The surface this nanobody covers on a YncE family protein from Bacillus sp. SM2101 is a patchwork of loops and strands, with hydrophobic side chains set among asparagines and glycines. Everything said here about structures and binding comes from computational prediction, with nothing measured.

The target, which may be one domain of the protein, is: MEILFIQSIFTPDGKLAYITNNVDGTVTVIDVNTHIVIVTIQIGSSPNIVAFTPDGKLAYVTNMGLVGQLDNTVSVIDVKTHSVIATIQVGSGPNVVAFTPDGKYAYVMNMGEFGQLDNSVSIIDVKIYSVIANVQVGDGPFVIALHLTENSPM

The starting nanobody is: QVQLQESGGGLVQAGGSLRLSCAASGTGIFINAMGWYRQAPGKEREFVAAIYNNGRIDYADSVKGRFTISRDNAKNTVYLQMNSLKPEDTAVYYCAVEAFDFLRGKAEMYWGQGTQVTVSS

Backbone model:
């Protein structure tokens, strides 16, 4: 059985959907019950992937940038106010975001740029909106086995 | 594992046009970017163009305004339309794909076998 990393566009309570528009530099918020656009949030960069803190209070949006506007950041959106409250510099080519179950840390996978890969993880302290560590992810069975053991039943 | 099927290329006079294509296939991967590098005789392999899954497009300065990269997401296929070709564009063009491999937990670069483009005066 393959284990796939899936990023949800829905808030944990299932009430809102966050849709990124890479070209426009926006995030569209949709009410899931009514299917109506609530708001369109200006990010000012090329948003890609959305992840929500476990308590549903914050959205982390990765930004890789556009042609002529390179941007290796994460935008933090307050879900209640629909506003960007922080922009955090991370590594090259940010993509997958995962939170620790207690919501204290965000792990941002930096894949790198085309032809110049970077397999690193930026670790963000959610309380202070700051990178507190950058970790290189090695290419090896030890790293792969550790991930599978933590996520595999039994 | 990503498999790349390249097509296009050939001989063309200066000022002419060619279109390259590269189709990617594979399982357990997430394609982040597709594009081309090229290598002329006696030179290092150099970046040409890339298109990312978020819509970002990058071009080398030497090809801006002459080359256009595009993608058909349904076919996982990238295209390079090369217009106003010059003799200095003569090179082997390598399709390249950046993909995250979910089983290995890391990004990998996958390279095509290369396609010859020759631009005569």
């Amino acid at each position: 059985m393959e284990i796939l990393f899936i990023q949800s566009i829905f808030t944990p309570d299932g009430k809102l959907a966050y849709i990124t528009n890479n070209v426009d530099g926006t995030v569209t918020v949709i009410d899931v019950n009514t299917h109506i656009v609530i708001v369109t949030i200006q990010i000012g960069s090329s948003p890609n992937i959305v992840a929500f803190t476990p308590d549903g209070k914050l959205a982390y949006v990765t930004n890789m940038g556009l042609v002529g506007q390179l941007d290796n950041t994460v935008s933090v959106i307050d879900v209640k106010t629909h506003s960007v409250i922080a922009t955090i510099q991370v590594g090259s080519g940010p993509n997958v975001v995962a939170f620790t179950p207690d919501g204290k840390y965000a792990y941002v996978m930096n894949m790198g740029e085309f032809g110049q890969l970077d397999n690193s993880v930026s670790i963000i302290d959610v309380k202070i909106y700051s990178v507190i560590a950058n970790v290189q992810v090695g290419d090896g069975p030890f790293v792969i086995a550790l991930h599978l053991t933590e996520n595999s039943p039994m | 594992q990503v498999q790349l099927q390249e097509s296009g290329g050939g001989l063309v006079q200066a000022g002419g046009s060619l279109r390259l294509s590269c189709a990617a296939s594979g399982t357990g991967i997430f394609i982040n970017a597709m594009g081309w590098y090229r290598q002329a005789p006696g030179k290092e392999r150099e970046f040409v163009a890339a298109i990312y899954n978020n819509g970002r497009i990058d071009y080398a300065d030497s090809v801006k305004g002459r080359f256009t990269i595009s993608r058909d997401n349904a076919k996982n296929t990238v295209y390079l339309q090369m217009n106003s070709l010059k003799p200095e564009d003569t090179a082997v063009y390598y399709c390249a794909v950046e993909a995250f491999d979910f089983l290995r937990g890391k990004a990998e670069m996958y390279w095509g076998q290369g396609t010859q483009v020759t631009v005569s005066s």

Residues are numbered sequentially along each chain, not by an antibody scheme. At the outset, the binder's Ala33, Tyr37, Phe47, Ala50, Ala96 and Met109 surround the target's Phe114. Each mutant is made from the best design so far, the incumbent, and compared with it.

What does A33F do in the binder's CDR1? The mutant is predicted to bind worse. Ala33 lies against the target's Phe114, while the phenylalanine version cannot be placed with confidence. A second ring probably crowds the space that Phe114 occupies.

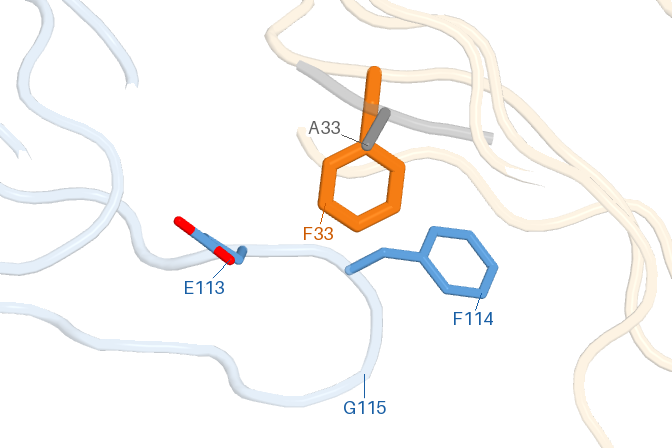
A33F beside the target's Glu113, Phe114 and Gly115, with the old side chain gray, the new one orange and target residues blue. Throughout, dashed lines are the polar contacts of just the one model drawn; the text follows the consensus of the predictions, so the two can differ.

How does F100E fare in CDR3? Predicted binding is worse. Phe100 rests on the target's Phe5 and Met109, and no reliable complex emerges with glutamate, whose charge is likely a poor partner for these greasy side chains.

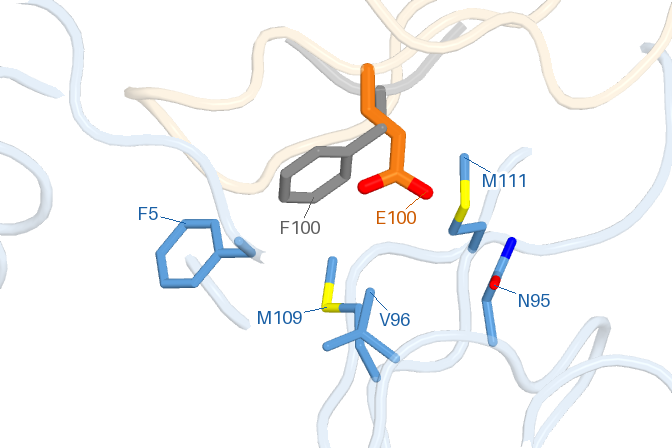
F100E laid onto the earlier pose, near the target's Phe5, Met109 and Met111.

And N53V, in CDR2? It is predicted to bind about as well, so the incumbent stays. Asn53 only grazes the target's Asn48, and valine grazes Asn48 and Asn95. The binder's Asn54 gains a hydrogen bond to the target's Pro47 backbone, while Tyr37 and Phe100 of the binder lose some packing, changes that may cancel.

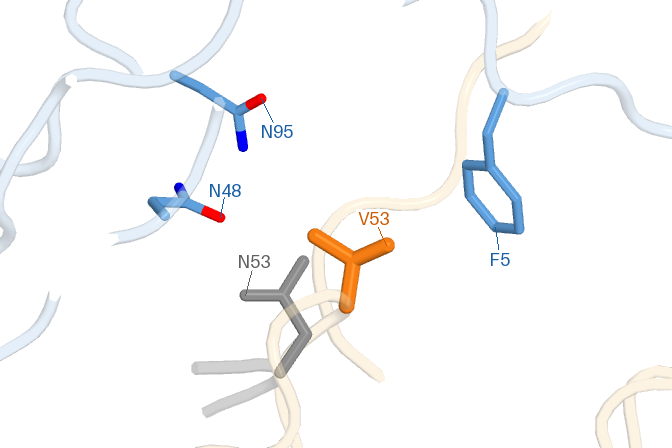
N53V with the target's Phe5, Asn48 and Asn95.

What follows from G35E in CDR1? The model expects worse binding. Gly35 just reaches the target's Phe114, and the mutant's placement is uncertain. Glutamate would plausibly force both bulk and charge against that ring.

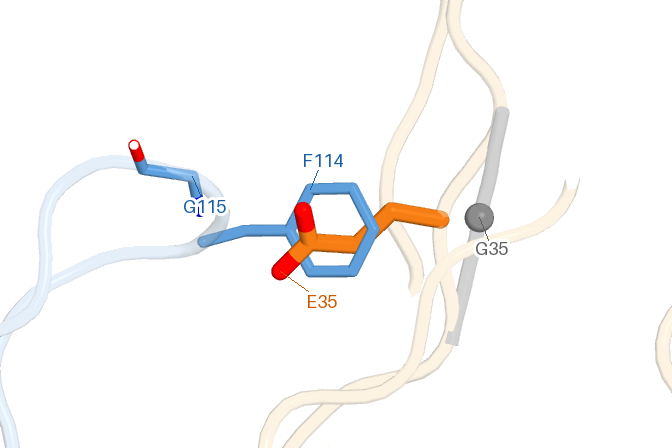
G35E laid onto the earlier pose, by the target's Phe114 and Gly115.

Where does I57Y, in CDR2, lead? To a mutant predicted to bind worse. Ile57 makes only glancing contact with the target's Val67, and tyrosine yields no trustworthy pose. So slight a contact does not explain the loss.

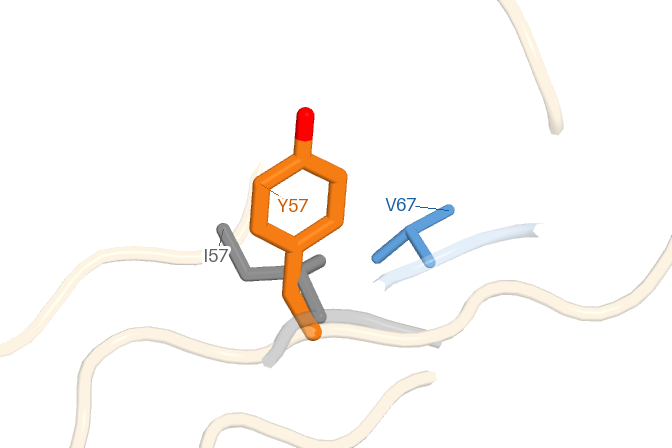
I57Y laid onto the earlier pose, near the target's Val67.

What is the effect of A107M in CDR3? Binding is predicted to be worse. Ala107 touches the target's Met111 and hydrogen-bonds through its backbone to the target's Asn119. With methionine the model finds no convincing arrangement, leaving the cause unclear.

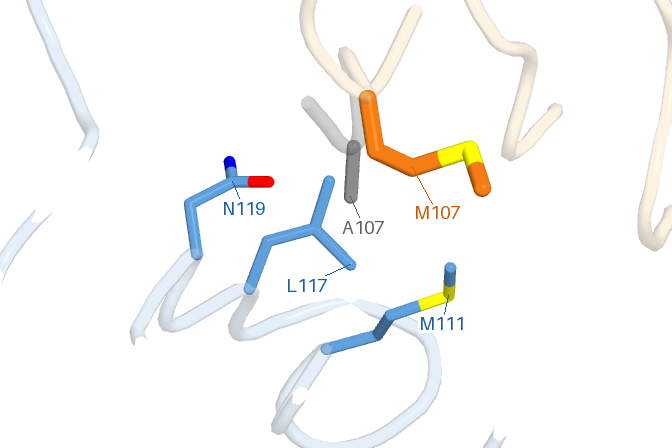
A107M with the target's Met111, Leu117 and Asn119.

How does F100Y compare with the incumbent? It is predicted to bind worse, and its docking is unreliable. Tyrosine merely adds a hydroxyl to the ring that meets the target's Phe5 and Met109. Together with the glutamate result, this suggests that the patch disfavors polar groups.

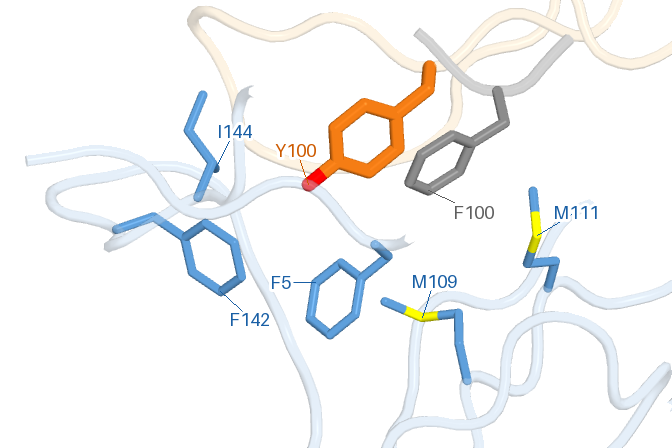
F100Y among the target's Phe5, Met109, Met111, Phe142 and Ile144.

What happens with N32H in CDR1? This mutant is predicted to bind better and becomes the incumbent. Asn32 hydrogen-bonds to the target's Asn95 and touches Met111. Histidine keeps both contacts, packs against Met64 and Asn95, and adds a hydrogen bond to the Gly112 backbone. Meanwhile the binder's Phe30 settles onto the target's Ile49, Asn95 and Val96. A flat ring with two nitrogens seems well suited to this partly polar, partly greasy spot.

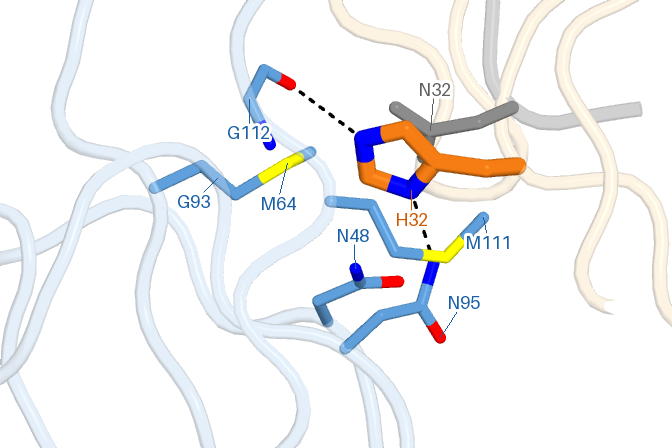
N32H with the target's Met64, Asn95, Met111 and Gly112.

What about G35W, back in CDR1? It is predicted to bind far worse. Where glycine brushes the target's Phe114, tryptophan leaves the model without a credible complex. Since charged and aromatic replacements both lose, lack of room is the likeliest shared cause.

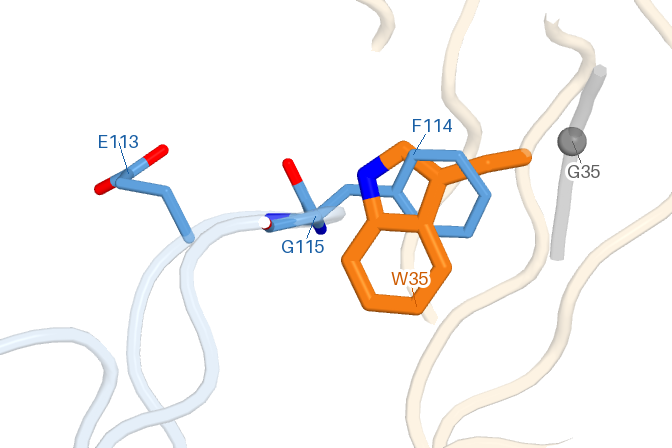
G35W laid onto the earlier pose, by the target's Glu113, Phe114 and Gly115.

How does the binder respond to E98Q in CDR3? Predicted binding is better, and the mutation is carried forward alongside N32H. Glu98 simply lies against the target's Leu117. Glutamine keeps that contact, adds Phe114, and hydrogen-bonds to the backbone of the target's Met111, Glu113 and Gly115. Its amide can donate hydrogen bonds to backbone carbonyls, as a charged carboxylate cannot, which probably explains the gain.

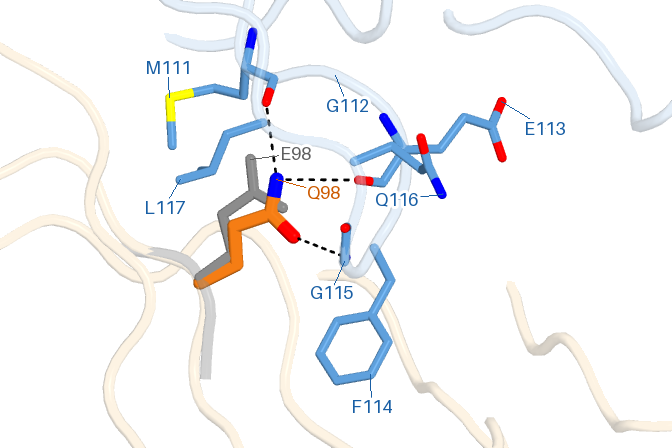
E98Q beside the target's loop from Met111 to Leu117.

What does N54R bring to CDR2? The prediction is for worse binding. In the incumbent, Asn54 hydrogen-bonds to the target's Ser46 and to the backbone of Ser46 and Pro47. Arginine keeps a backbone bond to the target's Asn22 and reaches Ile49, but gives up those other bonds, and the binder's Asn53 loses its bond to the target's Asn48. The short amide appears to fit this polar niche more closely.

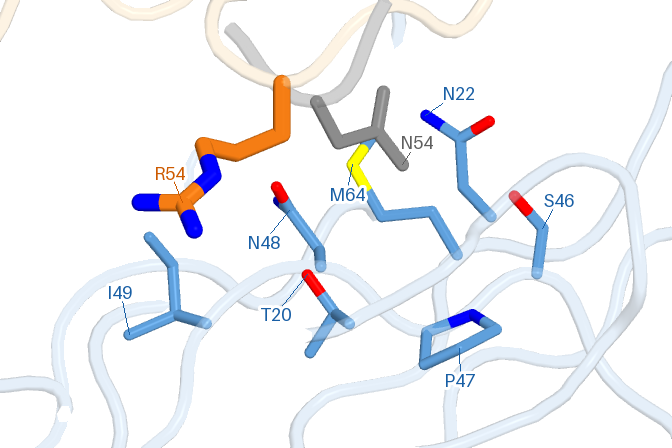
N54R with the target's Asn22, Ser46, Pro47, Asn48 and Ile49.

How does Y52V, also in CDR2, turn out? It is predicted to bind worse. Tyr52 packs against the target's Met64 and Phe114 and hydrogen-bonds to the Phe114 backbone. Valine keeps only Met64, apparently being too short to span the two target loops.

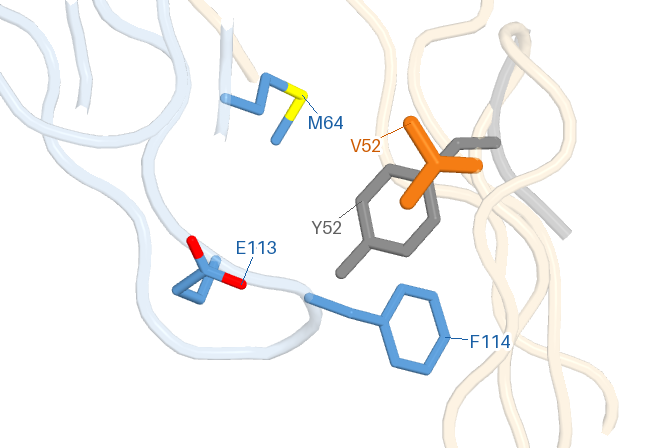
Y52V with the target's Met64, Glu113 and Phe114.

And Y52A at the same position? This mutant is also predicted to bind worse than the incumbent. Alanine trades the tyrosine's contacts for the target's Leu66, and the nanobody shifts. Its Phe47, Ala50 and Arg56 find new packing around the target's Leu66 and Val67, but its Phe30 leaves the target's Asn95 and Val96, and its His32 loses the bond to Gly112. The tyrosine seems to steady the whole pose.

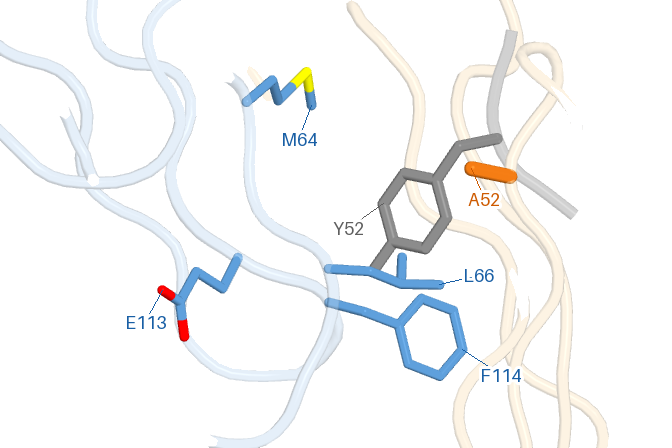
Y52A with the target's Met64, Leu66, Glu113 and Phe114.

What comes of D58H in CDR2? Better binding is predicted, so this mutant takes over as incumbent. Asp58 sits close to the target's Glu113, two negative charges side by side. Histidine removes that pairing and leans on the target's Val67, while the binder's Arg56 gains packing with the target's Met64 and Val67. Relieved repulsion and added packing may both contribute.

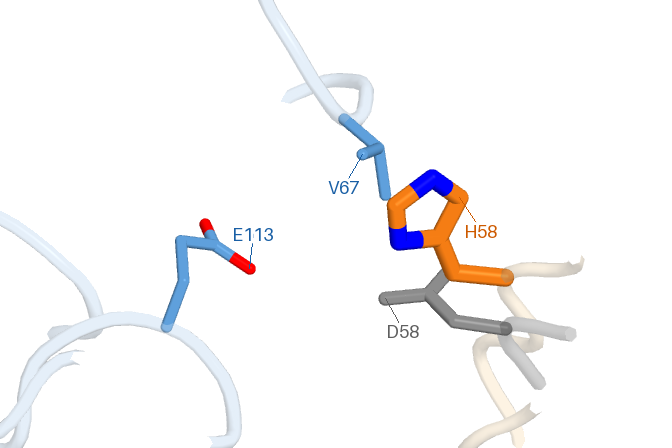
D58H with the target's Val67 and Glu113.

What does A107I do in CDR3? Predicted binding hardly changes, and the mutation is not kept. Isoleucine preserves alanine's contact with the target's Met111 and backbone bond to Asn119, and adds packing on Leu117 and Asn119. More contact is not automatically a gain. Because isoleucine is tolerated, bulk alone cannot explain the earlier methionine result, though shape might.

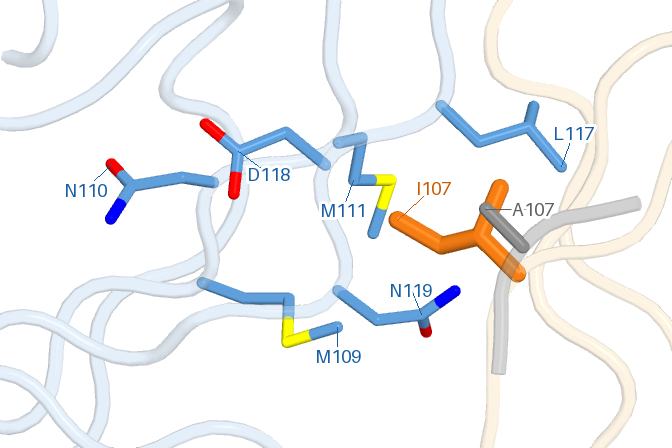
A107I with the target's Met111, Leu117 and Asn119.

How does Y52N perform in CDR2? It is predicted to bind far worse. Tyr52, which in this incumbent also hydrogen-bonds to the target's Glu113, gives way to an asparagine that touches only Leu66. The pose shifts much as with alanine, and the binder's His32 again loses its bond to the target's Gly112. Valine, alanine and asparagine all lack tyrosine's reach, and polarity alone seems no substitute.

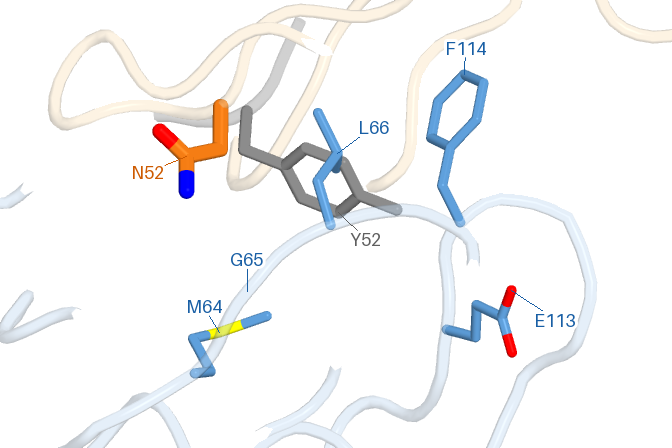
Y52N with the target's Met64, Leu66, Glu113 and Phe114.

What is the result of Q98W in CDR3? The mutant is predicted to bind worse. Tryptophan packs against the target's Met111, Phe114 and Leu117, but of glutamine's backbone partners it keeps only Met111. The binder moves, and its Tyr52 loses the bond to the target's Glu113. This position appears to reward hydrogen bonding over bulk.

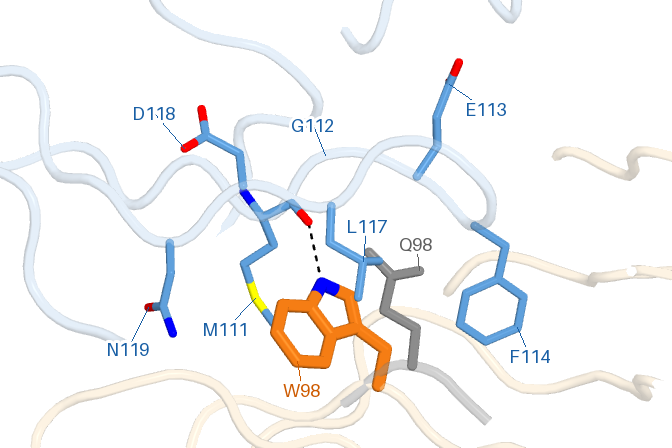
Q98W with the target's Met111, Glu113, Phe114 and Leu117.

The best design overall carries N32H, E98Q and D58H. It is predicted to bind far better than the starting nanobody, although its modelled interface is only moderately confident.

Its sequence is: QVQLQESGGGLVQAGGSLRLSCAASGTGIFIHAMGWYRQAPGKEREFVAAIYNNGRIHYADSVKGRFTISRDNAKNTVYLQMNSLKPEDTAVYYCAVQAFDFLRGKAEMYWGQGTQVTVSS

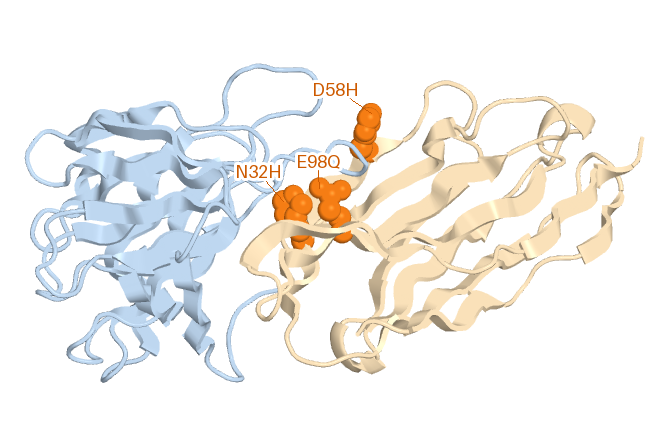
The final complex, with the target pale blue, the binder pale orange and side chains that differ from the start as orange spheres.

The predictions favor a binder that cradles the target's Phe114, with small residues at binder positions 33 and 35 leaving room and Tyr37, Phe47 and Tyr52 supplying aromatic walls. Tyr52 also bridges to the target's Met64, and every shorter replacement tried is disfavored. The backbone of the target's loop from Met111 to Gly115 is best met by neutral hydrogen-bonding side chains, histidine at binder position 32 and glutamine at 98.

At the edges, the models prefer the binder's short, polar Asn54 beside the target's Ser46 and Pro47, and its nonpolar Phe100 against the target's Met109, Met111 and Ile144. Near the target's Glu113, they retain the salt bridge from the binder's Arg56 and favor histidine over aspartate at position 58. They argue against crowding Phe114, putting polar groups at position 100, placing negative charge beside Glu113, and trading well-placed hydrogen bonds for larger side chains.